The starting design is a 71-residue helical minibinder that lies against a mostly helical surface of its target, a P27 family phage terminase small subunit from Nocardiaceae.

Target sequence: MTAADFPVIPLRRASQTPMAASTGAPEPPEWLTELGRQVWQQLASRIELTPTALGEFACYCEALAEFQESTQLLSETGLLIVDANGAPVLNPISAVRDRADRKIAAWAARFRT

Starting binder sequence: QSIADIFIDIAKENLEKGKDTPELKALLEGKIAQLEAVKDDPGKSSDEKYAASSELFAQMMAGITIYKINN

Structure prediction before any mutation:
């Protein structure tokens, strides 16, 4: 089989078949980004969640998605980037990842039982 | 039981499916080792383990995505 069939955790894009997964896991909220929804799909059936914690869990999934996306973008562009004058400047995505890291820790504490 | 254990299980499932792809195999094995080190680190609090494990998981997903884009 080719790498194109490699089934990776929630990197199946929204362009794939809608989540017709089993109804054993709760549905992700519509406000999640595509990547946040993919994170939810992989984790929701594996983590013990009470119904009252689902909002916090969604925020955790979105924070993970934000960290993943910012990490991917930093790996593609670098911590330092070059402005129009050729001068190095800090990639502003680094601040997005730092914020996501703090969100991950904060939301994780709220949905654990 | 721990969140690190959940992420390790997910990584191992992906490793089984990607074991014939050296770049993915190396990525996934490296992340498993890092997750195990976080899980067993006596210098980390529970919250620090949770955050570090979540970062490693997100980095793993990013690395797999970058590989698929390039191939």
């Amino acid at each position: 089989m080719t790498a194109a069939d490699f089934p990776v955790i929630p990197l199946r894009r929204a362009s794939q078949t809608p989540m017709a997964a089993s109804t054993g896991a709760p549905e992700p909220p519509e406000w999640l980004t595509e990547l946040g929804r993919q994170v939810w799909q992989q984790l929701a059936s594996r983590i013990e969640l009470t119904p009252t914690a689902l909002g916090e869990f969604a925020c955790y999934c979105e924070a993970l998605a934000e960290f993943q996306e910012s990490t991917q973008l930093l790996s593609e562009t670098g911590l330092l980037i070059v402005d129009a004058n050729g001068a190095p400047v800090l990639n502003p995505i680094s601040a997005v990842r730092d914020r996501a890291d703090r969100k991950i820790a904060a939301w994780a504490a709220r949905f654990r039982t | 039981q721990s969140i690190a254990d959940i992420f390790i299980d997910i990584a191992k499932e992906n490793l089984e499916k990607g074991k014939d792809t050296p770049e993915l195999k190396a990525l996934l094995e490296g992340k498993i080792a890092q997750l195990e080190a976080v899980k067993d680190d006596p210098g980390k609090s529970s919250d620090e383990k949770y955050a570090a494990s979540s970062e490693l998981f997100a980095q793993m997903m990013a690395g797999i995505t970058i590989y698929k884009i390039n191939n």

The binder's first helix meets target Leu43, Arg46 and Ile47. Its third helix runs from target Arg112 at one end, past Tyr60 and Phe67, to Gln72 at the other. Every structure and every effect on binding described here is computed rather than measured. Each variant is made from, and compared with, the baseline, meaning the best design so far.

Binder Phe57, in the third helix, rests against target Leu43. What does F57Y do?

Prediction: The mutation is predicted to weaken binding greatly, and Phe57 stays. The variant cannot be placed reliably on the target, so its contacts are unknown. Tyrosine adds only a hydroxyl, which may be costly to bury beside a leucine that offers no hydrogen bond.

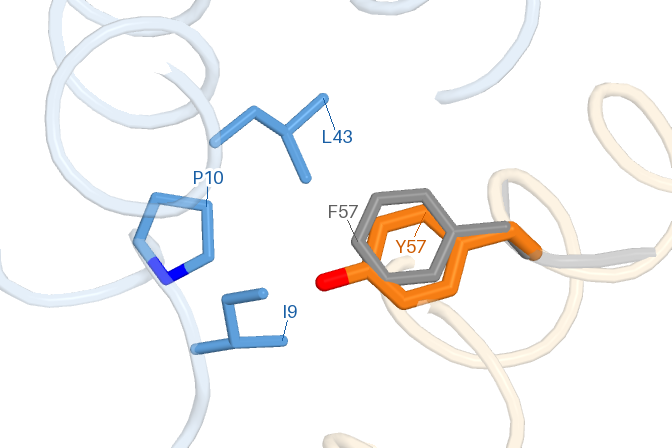
F57Y laid onto the baseline pose, with the old side chain in gray, the new one in orange, and target Ile9, Pro10 and Leu43 in blue. Throughout, dashed lines are the polar contacts of just the one model drawn; the description keeps to bonds found in a majority of the models.

Lys17, in the binder's first helix, has no steady contact with the target. How does K17Y fare?

Prediction: Binding is predicted to weaken sharply, so the baseline stands. No dependable pose emerges, and the contacts do not explain the loss.

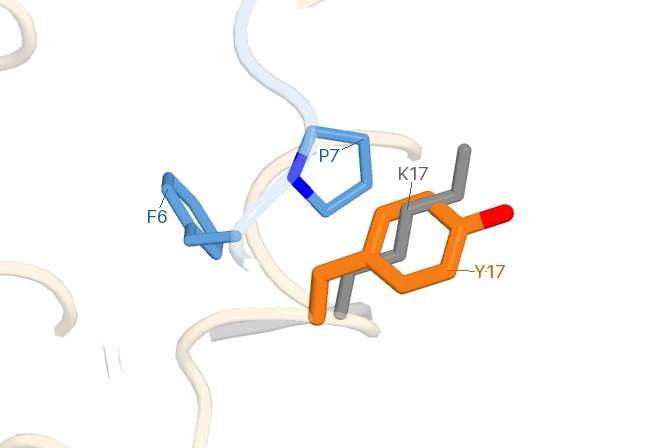
K17Y overlaid on the baseline pose, with target Phe6 and Pro7.

Binder Tyr67, late in the third helix, also lacks a steady target contact. What follows from Y67S?

Prediction: This change is predicted to weaken binding by a wide margin and is dropped. The binder's placement becomes uncertain. No direct contact accounts for this, though the ring may support the binder's own fold.

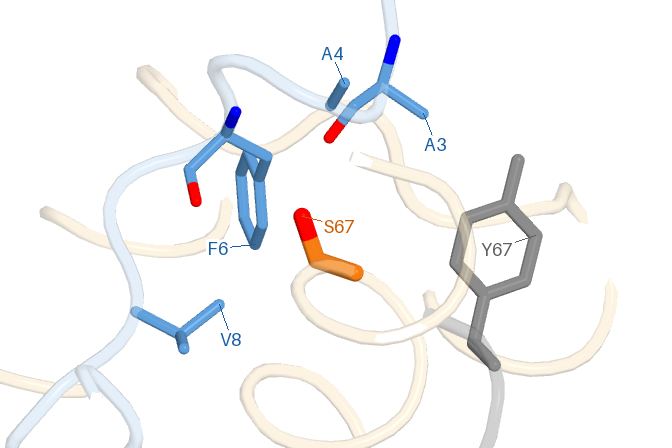
Y67S placed on the baseline pose, with target Ala3, Ala4, Phe6 and Val8.

Near the start of the third helix, binder Ser46 only grazes target Arg112. What is the effect of S46E?

Prediction: S46E is predicted to strengthen binding and joins the baseline. Glu46 still only brushes Arg112, so no new contact explains the gain. Charge attraction is conceivable, but no salt bridge appears, and a longer side chain may simply suit the helix better than serine.

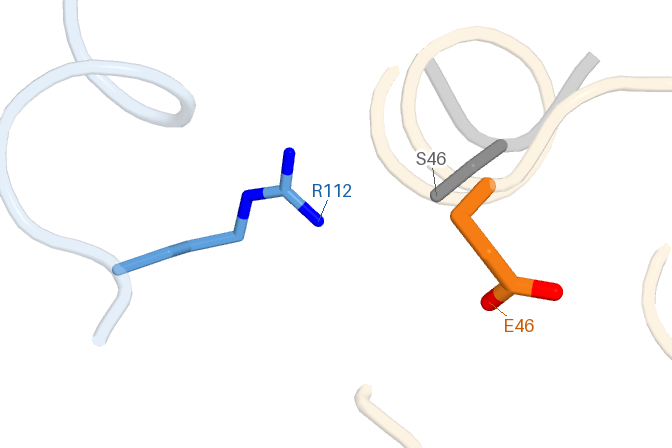
S46E beside target Arg112.

Binder Met61 lies against target Gln68 from the third helix. How does M61R compare with the baseline?

Prediction: Arginine here is predicted to weaken binding severely, and methionine is retained. The variant has no convincing bound arrangement. Both side chains are long and flexible, so the likely difficulty is putting a charge where a nonpolar group was packed.

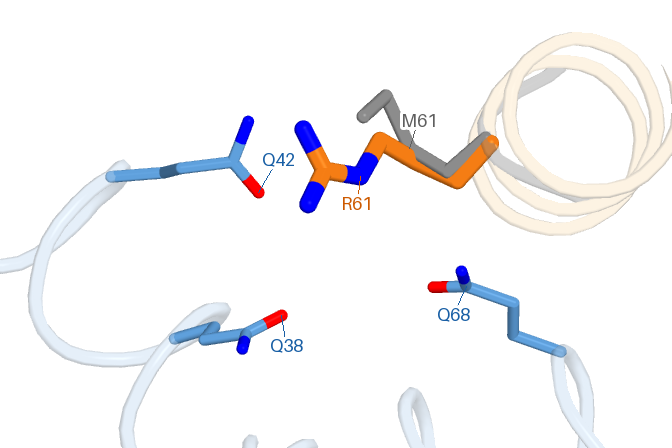
M61R superimposed on the baseline pose, with target Gln38, Gln42 and Gln68.

On the same helix, binder Gln59 touches the ring of target Phe67. What happens with Q59E?

Prediction: A large weakening of binding is predicted, leaving Gln59 in place. The modelled complex is too uncertain to show contacts. Since the shape hardly changes, charge is the probable cause: a carboxylate is harder to strip of water beside an aromatic ring than a neutral amide is.

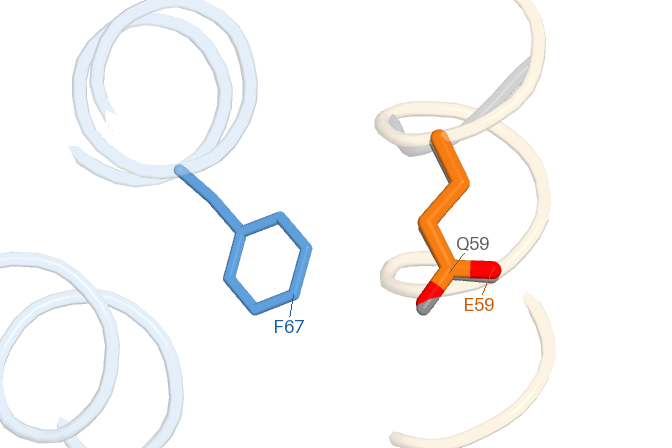
Q59E laid onto the baseline pose next to target Phe67.

Ile3, early in the binder's first helix, sits against Ile47 in a target loop. Does I3L matter?

Prediction: The swap is predicted to strengthen binding, and it is carried forward with S46E. Leu3 keeps the Ile47 contact, while binder Tyr50 loses its contacts with target Tyr60 and Phe111. Leucine branches farther from the backbone, which may improve the fit or favor the helix while preserving hydrophobic bulk.

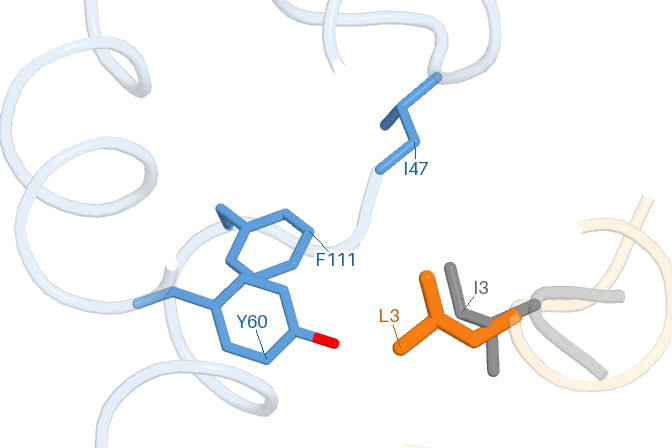
I3L with target Ile47, Tyr60 and Phe111.

Binder Asp47, in the third helix, forms a salt bridge with target Arg112. What comes of D47E?

Prediction: D47E is predicted to weaken binding and is not kept. Glu47 touches target Ala109, and the salt bridge is gone. Binder Phe57 gains target Leu64, but binder Glu55, Ala58 and Ala62 lose target Phe67, Gln68 and Gln72, respectively. The extra methylene probably misplaces the charge and shifts the helix.

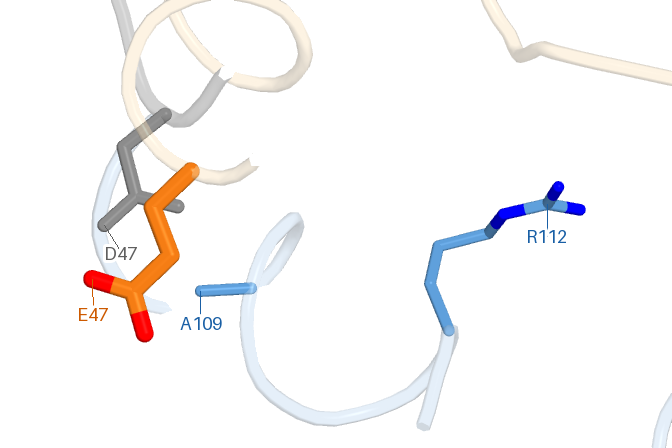
D47E with target Ala109 and Arg112.

Midway along the third helix, binder Ser54 nestles against target Tyr60 and hydrogen bonds to it. What does S54L do?

Prediction: Leucine is predicted to weaken binding greatly, so serine remains. No trustworthy pose is found. The new side chain cannot make the hydrogen bond and may be too large for the space, and this variant does not separate the two effects.

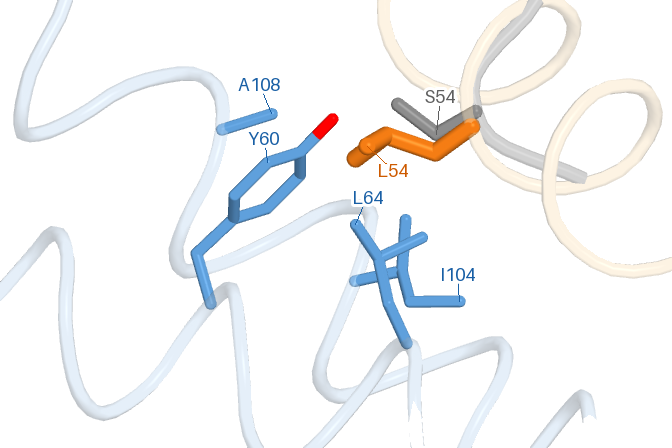
S54L overlaid on the baseline pose, with target Tyr60, Leu64, Ile104 and Ala108.

One turn earlier, binder Tyr50 leans on target Ala108 and Arg112. How does Y50A fare?

Prediction: The mutation is predicted to strengthen binding greatly, and the baseline becomes I3L/S46E/Y50A. Ala50 reaches both of the same target residues. Binder Asp47 gains a contact with target Ala109, while binder Ala58 loses target Gln68. A methyl group appears to be enough here, and the ring may have kept this end of the helix from settling.

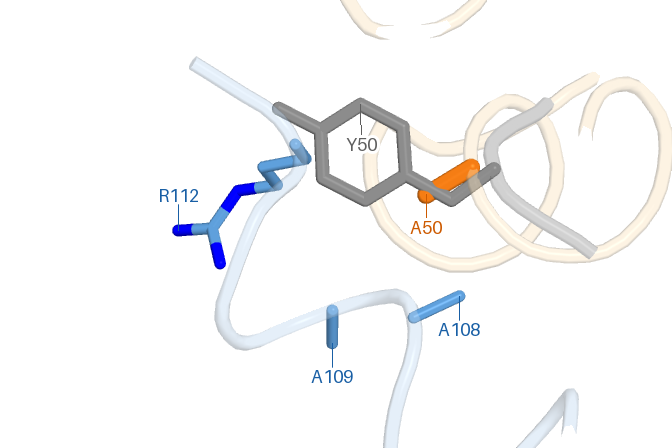
Y50A with target Ala108, Ala109 and Arg112.

Binder Ile10, in the first helix, lies along target Arg46. What is the effect of I10A?

Prediction: Binding is predicted to weaken steeply, and Ile10 is kept. The binder no longer takes up a well-defined position. Isoleucine probably covers the nonpolar stem of the arginine in a way that alanine cannot, and it may also brace the binder's helices.

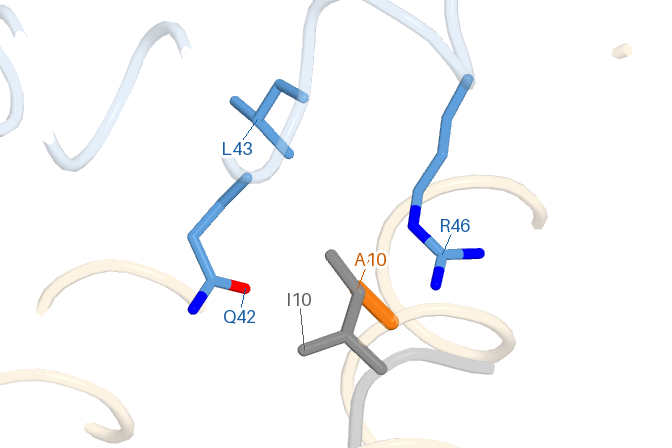
I10A placed on the baseline pose, with target Gln42, Leu43 and Arg46.

Binder Ala62, in the third helix, fits against target Gln68 and Thr71. What happens with A62Q?

Prediction: Glutamine is predicted to weaken binding by a large amount, so alanine stays. Gln62 keeps both contacts and adds target Gln72, which binder Thr65 loses. Binder Glu55 now touches target Asp101, and binder Met61 touches target Val39. The larger residue may push the helix out of its preferred seat, so added contacts need not mean a better fit.

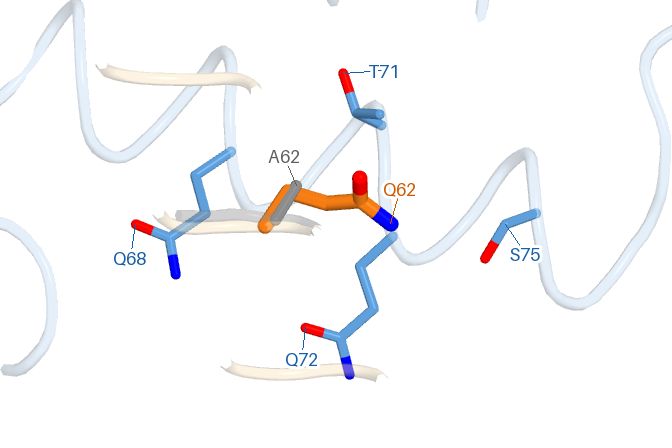
A62Q with target Gln68, Thr71, Gln72 and Ser75.

Thr21 lies in a binder loop and makes no lasting contact with the target. How does T21I compare?

Prediction: Binding is predicted to be essentially unchanged, and the baseline keeps threonine. Ile21 does not engage the target either, which is the likely reason.

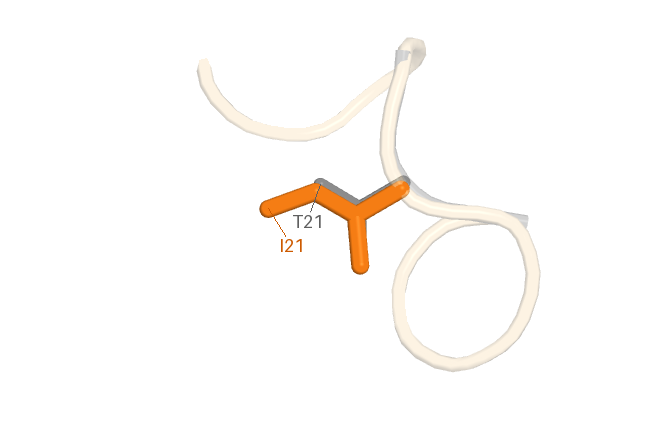
T21I, with no target residue close enough to be drawn.

In the current baseline, binder Leu3 rests on target Phe111 and Arg112. What follows from L3A?

Prediction: L3A is predicted to weaken binding sharply and is set aside. There is no reliable pose to inspect. With leucine ranked above isoleucine and alanine far below leucine, this position seems to need hydrophobic bulk, with the branching tuning the fit.

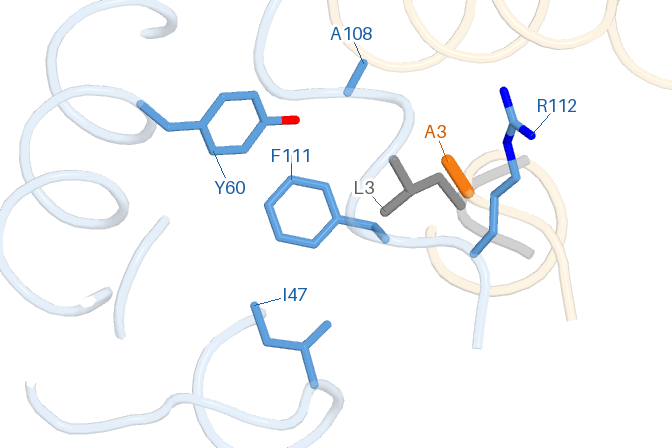
L3A superimposed on the baseline pose, with target Ile47, Tyr60, Ala108, Phe111 and Arg112.

Binder Glu55, in the third helix, touches target Phe67 and sits near the like charge of target Asp101. What does E55F do?

Prediction: Phenylalanine is predicted to weaken binding, so Glu55 remains. Phe55 contacts target Phe67, Asp101 and Ile104, and the like-charge pairing disappears, so the contacts alone do not explain the result. Perhaps the rigid ring crowds the site or screens Asp101 from water.

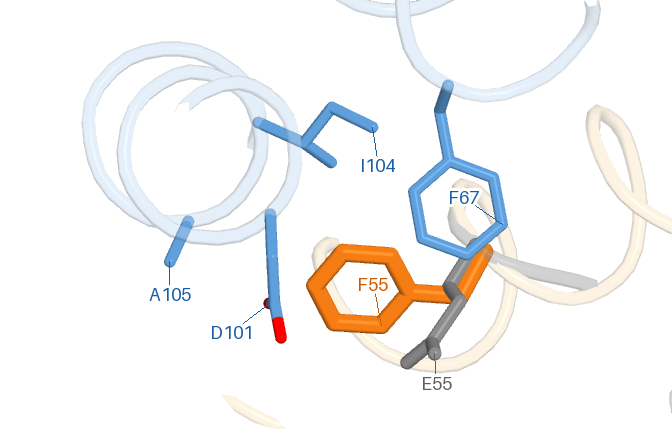
E55F with target Phe67, Asp101, Ile104 and Ala105.

Binder Glu46 makes only glancing contact with target Arg112. What comes of reversing its charge with E46R?

Prediction: The reversal is predicted to leave binding about the same, and Glu46 is retained. Arg46 likewise just skims Arg112. Because opposite charges do about equally well, attraction to Arg112 is an unlikely explanation for the earlier S46E gain. A preference for long, helix-friendly residues over serine would fit both results.

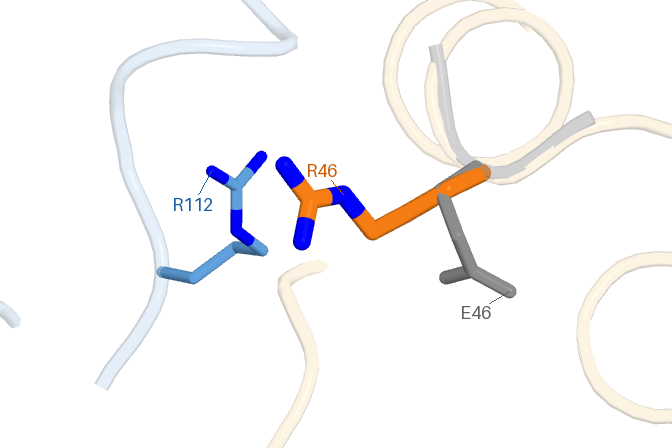
E46R beside target Arg112.

The best design overall is I3L/S46E/Y50A, which has a confidently modelled interface and is predicted to bind far more strongly than the starting design.

Final binder sequence: QSLADIFIDIAKENLEKGKDTPELKALLEGKIAQLEAVKDDPGKSEDEKAAASSELFAQMMAGITIYKINN

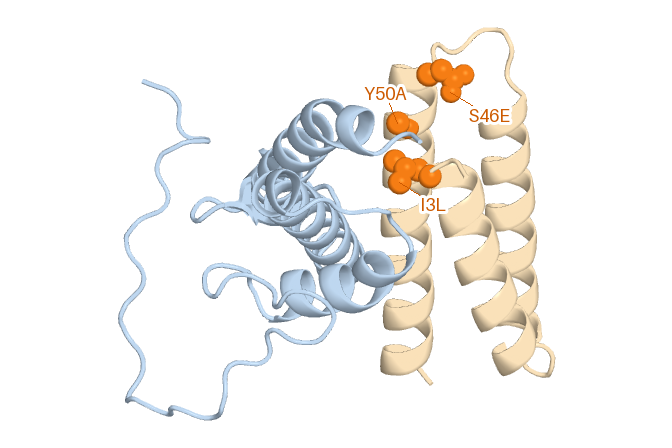
The whole final complex, with the target in pale blue, the binder in pale orange and the side chains of I3L/S46E/Y50A as orange spheres.

Against this target, the predictions favor a first helix with substantial hydrophobic side chains: binder Leu3 against target Phe111 and Arg112, and binder Ile10 along target Arg46. Alanine is strongly disfavored at both positions. Binder Ile6 and a salt bridge from Glu13 also engage target Arg46, and binder Phe7 meets target Leu43, although no variant tests these residues.

On the third helix, the predictions favor small residues where the binder appears to approach most closely. These are Ala50 against target Ala108 and Arg112, Ser54 hydrogen bonded to target Tyr60, and Ala62 against target Gln68 and Thr71. Between them, uncharged side chains are preferred for binder Phe57 on target Leu43 and Leu64, Gln59 on target Phe67, and Met61 on target Gln68. At one end of the helix, binder Asp47 has the length to form a salt bridge with target Arg112, while position 46 accepts glutamate or arginine. At the other, binder Thr65 and Ile66 meet target Gln72, though neither is varied.

The predictions disfavor bulk at binder positions 50, 54 and 62, a hydroxyl on the ring at 57, a negative charge at 59, a positive charge at 61, a longer acid at 47 and phenylalanine at 55. They also favor keeping binder Lys17 and Tyr67, so a residue without a steady target contact is not necessarily free to change.